Engineer: The target is a Pseudomonas helix-turn-helix protein: MNEFFPIECADSLHAIGALVKSRRLQNRQRQKDLAASLTISERTVRKIEAGDPSVELRSFMLVLWQLGLTQEVFQSRQQIEASSLASVQAPRKARVRLAGAKGDF

The starting design is a 90-residue minibinder: GLSPEEEAEEAEFQRLLAKVIAGMLEALMRALERDAENVERYEPEARFYLFLQDFIIRRAKDPEIARRFRRLRPRFARVLERARAVARAS

Co-folded model of the target and the binder:
Amino acid sequence: MNEFFPIECADSLHAIGALVKSRRLQNRQRQKDLAASLTISERTVRKIEAGDPSVELRSFMLVLWQLGLTQEVFQSRQQIEASSLASVQAPRKARVRLAGAKGDF
Amino acid sequence: GLSPEEEAEEAEFQRLLAKVIAGMLEALMRALERDAENVERYEPEARFYLFLQDFIIRRAKDPEIARRFRRLRPRFARVLERARAVARAS
Repeated sequence: MNEFFPIECADSLHAIGALVKSRRLQNRQRQKDLAASLTISERTVRKIEAGDPSVELRSFMLVLWQLGLTQEVFQSRQQIEASSLASVQAPRKARVRLAGAKGDF
Repeated sequence: GLSPEEEAEEAEFQRLLAKVIAGMLEALMRALERDAENVERYEPEARFYLFLQDFIIRRAKDPEIARRFRRLRPRFARVLERARAVARAS
């Protein structure tokens, strides 16, 4: 999948990854703390912060939502609907408290 | 609300995010074309993309972002349908 990711998008993905890292550090979270709060692997968080195009979209969006980076585009019910789709598809990525998770730091 | 500087930063972030999502969608479409017989492995992510594209089309403040995803959606649907047909035939 990552070999097909457009090269012209790479700088943009790296910029988002840097913002994710910056916001996590502002919240005083370790990568493992963020991973645990979303029930994703620490490796997935590292990939996101590095701008790795092989990261799964749902995990990418969950991290952005948890850190408050999607509020203008995805604020209403998108998080709950995305969580419902994940729950129905039931991969090991659990849906623990996706609603109400905070980015208030 | 937002100050003019904050509005500009948010708009730039939305453009950046939309570009990345579109790039990931392009990568997924290529993977589906190459690995169509295994479409079932991609179905959860593909369904999430269908939801996300519809949401972006309805909610994006930048009309260029909405237009981009309006163009991508039928192409993605066709790629997904072709992969499903290949999987049924194999």

Where do they meet?

Analyst: The binder's first helix lays Phe13, Leu16, Leu17, Val20 and Met24 along a hydrophobic surface that includes target Phe5, Leu13, Ile16, Leu19 and Phe60. Its second helix covers target Leu57, Met61 and Phe74. Binder Arg34 and Lys61 form salt bridges with target Glu3 and Glu72, respectively. Every structure and effect here is computed by prediction, not measured.

Engineer: Take that binder as the template. Say whether Arg30Ala+Glu45Leu raises binding.

Analyst: It doesn't; predicted binding falls sharply. In the template, Arg30 rests against target Phe4, and Glu45 hydrogen-bonds to the backbone of target Leu57. Alanine has less reach, and leucine's side chain cannot hydrogen-bond. Either could matter, but the mutant has no reliable pose to inspect.

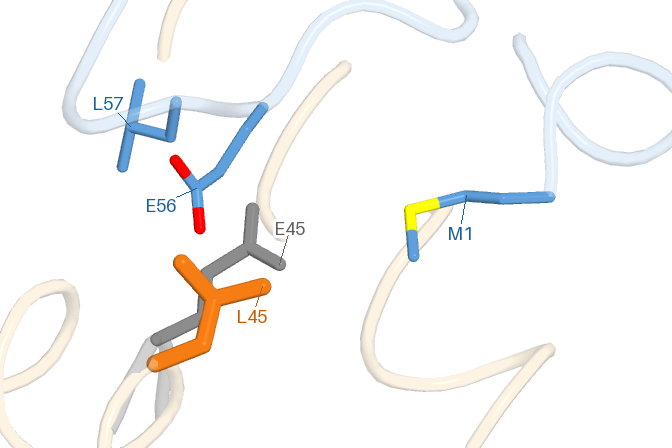
Glu45Leu overlaid on the template's pose, with the old side chain gray, the new one orange, and target Met1, Glu56 and Leu57 blue. Dashes in these pictures mark polar contacts in a single prediction; some don't hold up in repeat predictions, and the text doesn't count them.

Engineer: How would Pro44Leu+Tyr49Lys change the interaction with the target?

Analyst: It would weaken it greatly, by prediction. Binder Pro44 has no stable contact, while Tyr49 leans on target Leu57. Lysine may suit that hydrophobic neighbour poorly, though the mutant's placement is uncertain and neither edit is isolated.

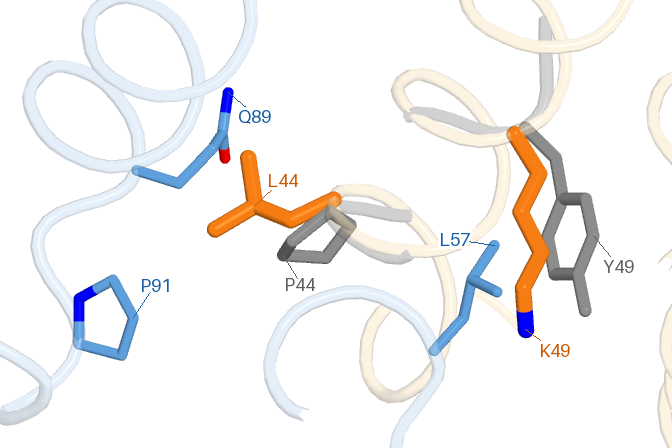
Pro44Leu+Tyr49Lys on the template's pose, with target Leu57, Gln89 and Pro91.

Engineer: Does the Gly23Ile+Leu28Met mutant weaken or strengthen the association?

Analyst: It weakens the modelled association severely, leaving no dependable pose. Binder Gly23 grazes target Phe5, Pro6 and Cys9, so branched isoleucine may not fit. Binder Leu28 has no consistent contact, but its edit could contribute.

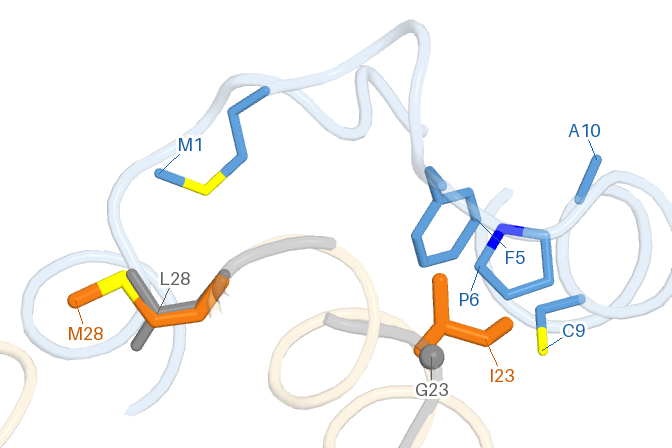
Gly23Ile+Leu28Met on the template's pose, with target Met1, Phe5, Pro6 and Cys9.

Engineer: Explain what Lys19Asn+Met24Leu does to binding.

Analyst: It badly impairs predicted binding. Binder Lys19 hydrogen-bonds to target Glu8's backbone, and binder Met24 nestles among target Phe5, Leu13 and Phe60. Both replacements are shorter and might miss those partners, but their contacts are unresolved.

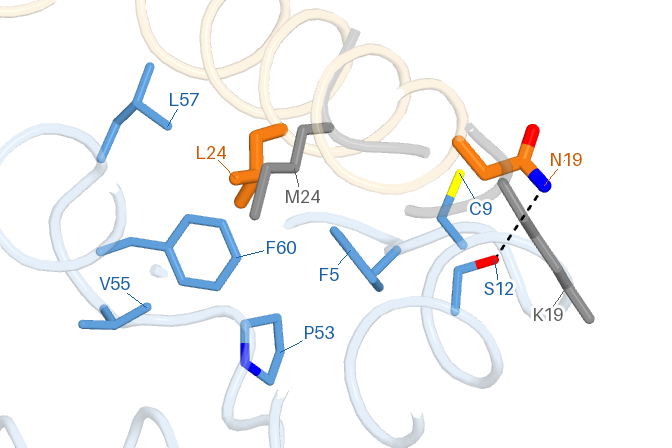
Lys19Asn+Met24Leu with target Phe5, Cys9, Ser12 and Phe60.

Engineer: Leu52Val: keep or toss, binding-wise?

Analyst: Toss; computed binding is far worse. Binder Leu52 spans target Leu57 and Phe74. No trustworthy pose emerges, but valine is a carbon shorter and less suited to helices, so it plausibly fills that space poorly.

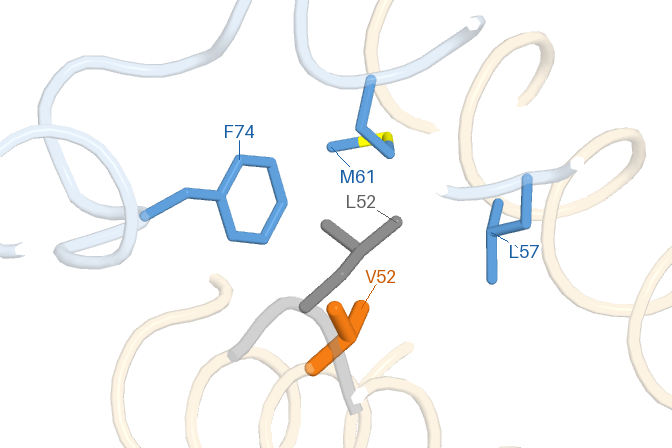
Leu52Val with target Leu57, Met61 and Phe74.

Engineer: Say whether Lys19Asn+Pro44Tyr raises binding.

Analyst: It doesn't; it lowers predicted binding, and the pose is uncertain. Asparagine may lose lysine's hold on target Glu8 and Cys9, while tyrosine replaces a proline with no regular partner. The drop is milder than with Lys19Asn+Met24Leu, suggesting that the accompanying edit matters.

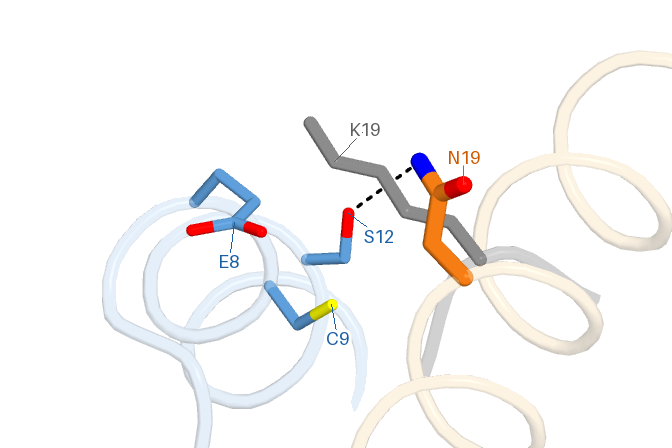
Lys19Asn with target Glu8, Cys9 and Ser12.

Engineer: How would Gly23Phe+Met24Trp change the interaction?

Analyst: It is expected to weaken it greatly. Both template residues lie against target Phe5, and two large rings could overcrowd that spot. Without a credible pose, that remains an inference.

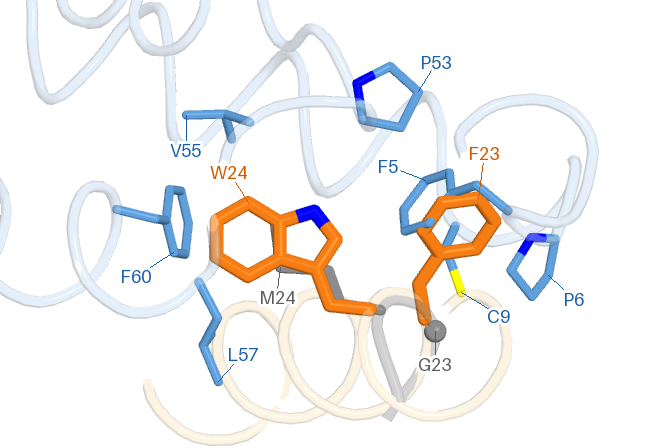
Gly23Phe+Met24Trp on the template's pose, with target Phe5, Pro6, Cys9 and Phe60.

Engineer: Does Gly23Leu alone weaken or strengthen the association?

Analyst: It weakens it sharply in the prediction, so changing this glycine is enough by itself. Leucine's contacts can't be assigned, but target Phe5, Pro6 and Cys9 probably leave it too little room.

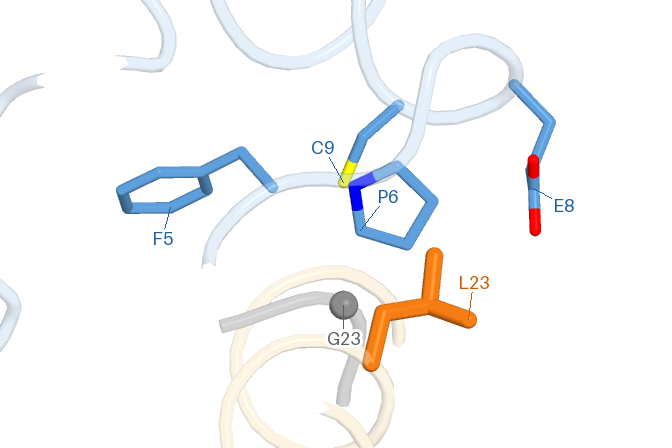
Gly23Leu with target Phe5, Pro6, Glu8 and Cys9.

Engineer: Explain what Gly23Met does to binding.

Analyst: It heavily impairs modelled binding, again with no settled pose. Even a flexible, unbranched chain fares poorly, which suggests that glycine's small size lets the helix approach the target closely.

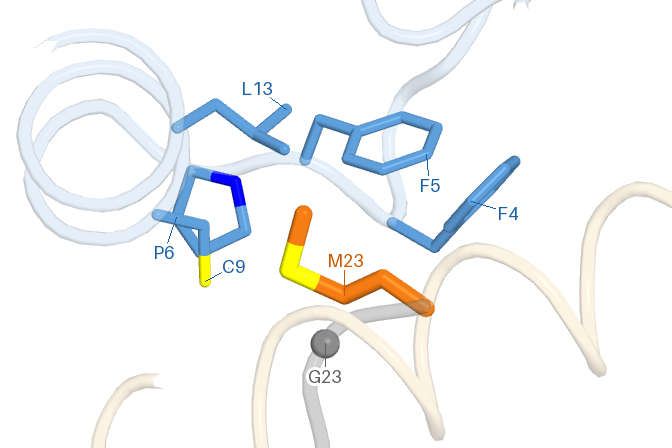
Gly23Met with target Phe5, Pro6, Cys9 and Leu13.

Engineer: Phe13Val+Leu16Tyr: keep or toss?

Analyst: Toss; predicted binding worsens greatly. Binder Phe13 covers target Leu19 and Leu69, and binder Leu16 meets target Ser12 and Ile16. Valine could leave a gap and tyrosine could crowd, but the mutant can't be placed reliably.

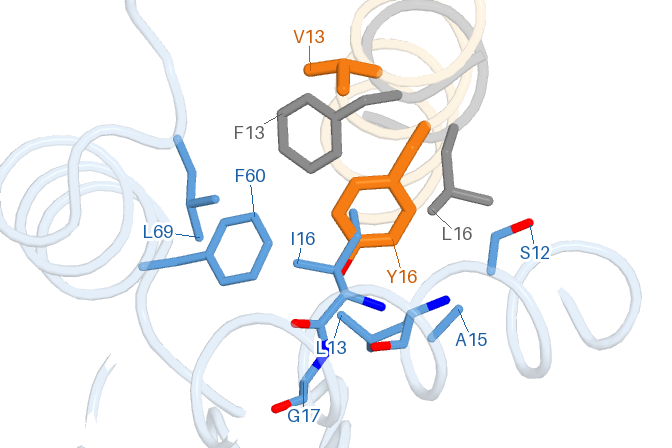
Phe13Val+Leu16Tyr on the template's pose, with target Ser12, Ile16 and Leu69.

Engineer: Say whether Tyr49Ser raises binding.

Analyst: It does, by a large predicted margin, and this mutant becomes the template. Serine only brushes target Leu57, but binder Met24 and Leu25 now reach that leucine. Removing the ring may let the first helix settle closer, apparently outweighing binder Glu45's new proximity to the like-charged target Glu56.

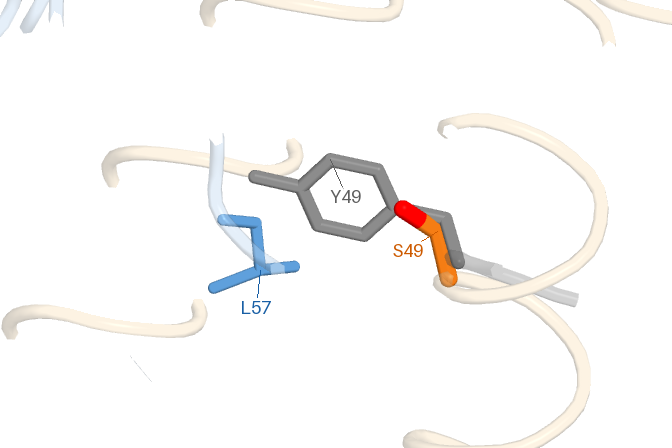
Tyr49Ser with target Leu57.

Engineer: How would Ala27Thr change the interaction?

Analyst: It would weaken it greatly, as modelled. Alanine fits against target Phe4 and Phe5, whereas threonine only skims them. Binder Ala31 also loses target Phe4, and binder Lys19 loses its hydrogen bond to target Glu8. The branched side chain seems to push this stretch away.

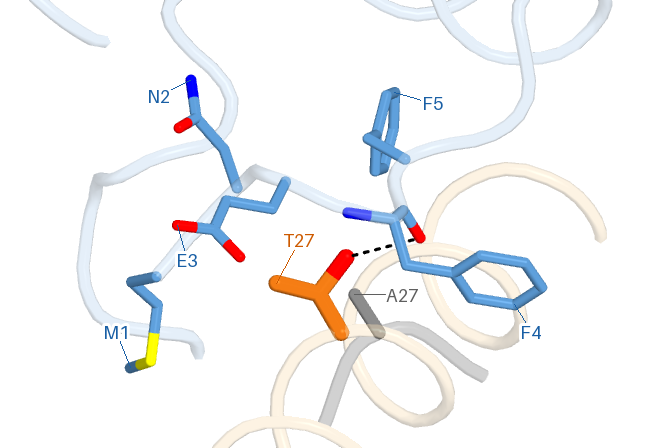
Ala27Thr with target Asn2, Phe4 and Phe5.

Engineer: Does Met24Asn+Lys61His weaken or strengthen the association?

Analyst: It weakens the computed association severely, and the pose is undetermined. Polar asparagine is a poor match for methionine's partners, target Phe5, Leu13, Leu57 and Phe60. Mostly neutral histidine would probably forfeit the salt bridge to target Glu72. Either edit could be responsible.

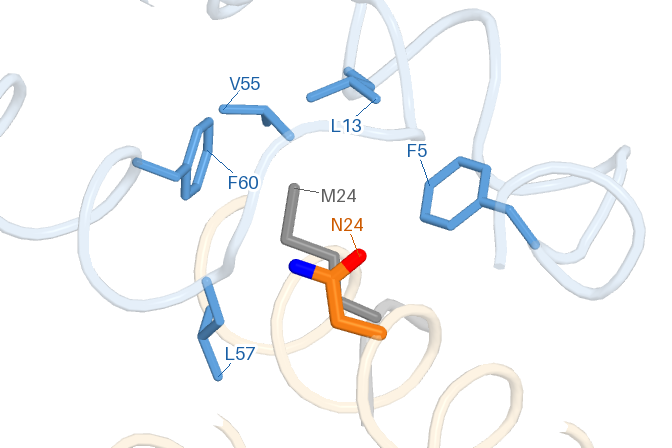
Met24Asn on the template's pose, with target Phe5, Leu13, Leu57 and Phe60.

Engineer: Explain what Phe51Glu+Arg59Glu does to binding.

Analyst: It enhances predicted binding, and both edits join the template. Binder position 51 trades packing against target Gln79 and Ala82 for a hydrogen bond to target Ser84. At 59, arginine hardly reaches target Val73, while glutamate lies against target Phe74. Binder Phe55 also gains target Ile80. The benefit can't be assigned to either edit alone.

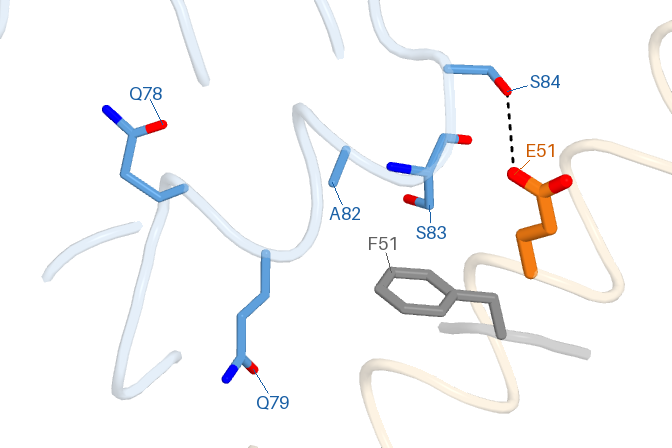
Phe51Glu with target Gln79, Ala82 and Ser84.

Engineer: Glu10Tyr+Ser49Trp: keep or toss?

Analyst: Toss; expected binding is much worse. Tyrosine still meets target Glu72, and tryptophan, like serine, only grazes target Leu57. Elsewhere, binder Leu17, Ala27 and Glu45 lose their packing with target Val73, Phe5 and Glu56, respectively. Renewed bulk at 49 may shift the binder, though Glu10Tyr could share the blame.

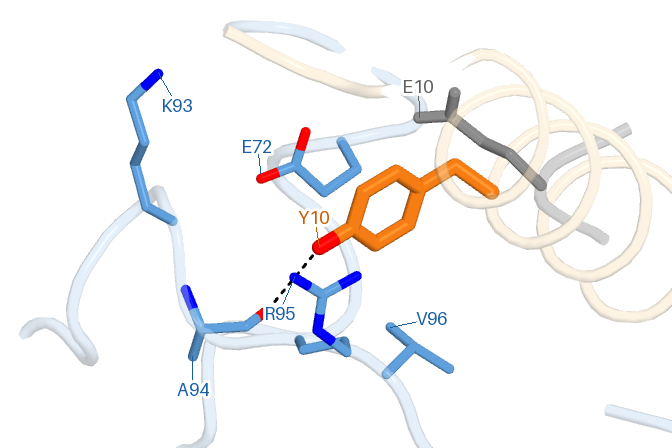
Glu10Tyr with target Glu72, Lys93 and Arg95.

Engineer: Say whether Glu10Asn+Phe48Tyr raises binding.

Analyst: It does in the prediction, and the template takes both. Asparagine removes a negative charge beside target Glu72 and adds a hydrogen bond to it. Tyrosine keeps phenylalanine's contacts with target Leu57, Arg58 and Met61, but not Leu85. The Glu72 pairing is a plausible cause, although neither edit is isolated.

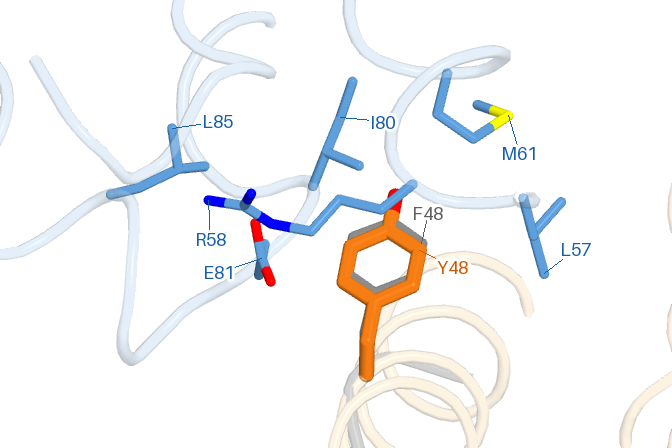
Phe48Tyr with target Leu57, Arg58, Met61 and Leu85.

Engineer: How would Leu17Arg+Ile56Glu change the interaction?

Analyst: It is predicted to weaken it drastically, with no convincing pose. Binder Leu17 sits among target Ile16, Phe60, Leu64 and Val73, and binder Ile56 touches target Phe74. Burying charges in those hydrophobic sites is probably costly.

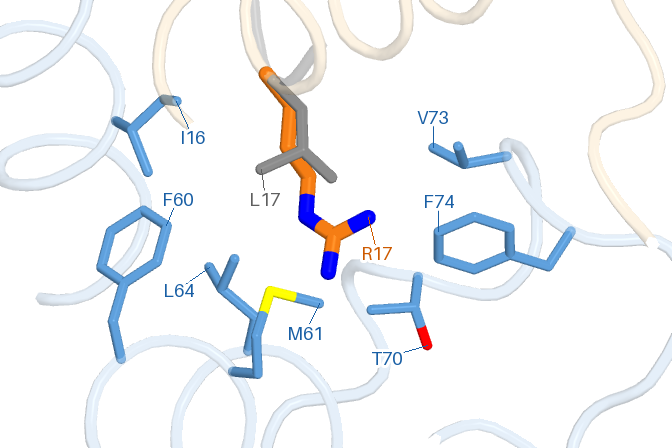
Leu17Arg on the template's pose, with target Ile16, Phe60, Leu64 and Val73.

Engineer: Does Glu45Ala+Tyr48Arg weaken or strengthen the association?

Analyst: It weakens the modelled association greatly. Alanine cannot keep glutamate's hydrogen bond to target Leu57's backbone, and arginine would replace a ring with a positive charge near target Arg58. Both explanations are tentative, since the new contacts are unclear.

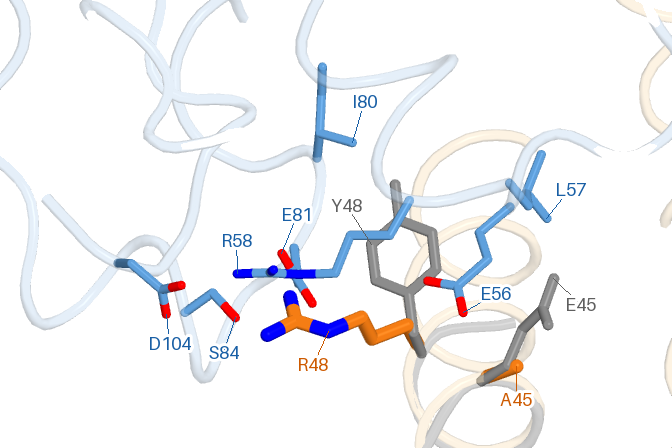
Glu45Ala+Tyr48Arg on the template's pose, with target Glu56, Leu57 and Arg58.

Engineer: Which design ranks highest overall?

Analyst: The one carrying Glu10Asn+Phe48Tyr+Tyr49Ser+Phe51Glu+Arg59Glu, whose confidently predicted interface ranks far above the start: GLSPEEEAENAEFQRLLAKVIAGMLEALMRALERDAENVERYEPEARYSLELQDFIIREAKDPEIARRFRRLRPRFARVLERARAVARAS

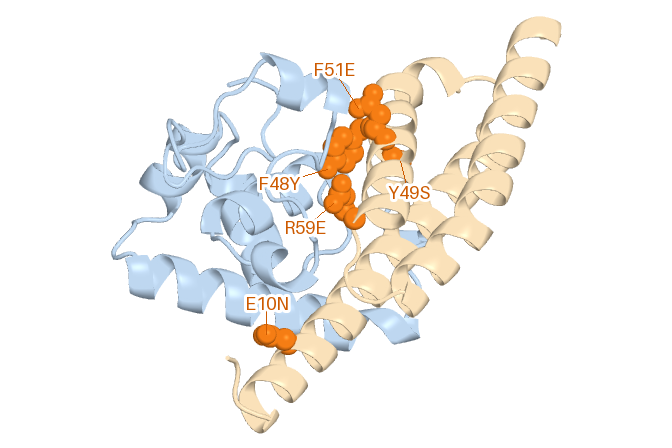
The whole final complex, with the target pale blue, the binder pale orange, and side chains that differ from the start as orange spheres.

Engineer: What does this target want from a binder?

Analyst: The predictions favor a hydrophobic first-helix face, with binder Phe13, Leu16, Leu17, Val20 and Met24 covering the surface around target Ile16 and Phe60. Beside target Phe4 and Phe5, they favor very small binder residues: glycine at 23 and alanine at 27.

On the second helix, they favor an aromatic ring at 48, a small serine at 49 and leucine at 52, all around target Leu57, with binder Phe55 and Ile56 against target Phe74. Glutamates at binder 51 and 59 help as a pair, though only Glu59 retains steady contacts in the final model, including hydrogen bonds to the backbone of target Gln75 and Ser76.

At the edges, the favored design offers polar partners: binder Asn10 and Lys61 for target Glu72, and binder Lys19 and Glu45 for the backbones of target Glu8 and Leu57.

The clearest things to avoid, from single edits, are bulk at binder 23, 27 or 49 and shortening Leu52. Paired edits also argue, less directly, against replacing Met24 or putting charge at 17, 48 or 56.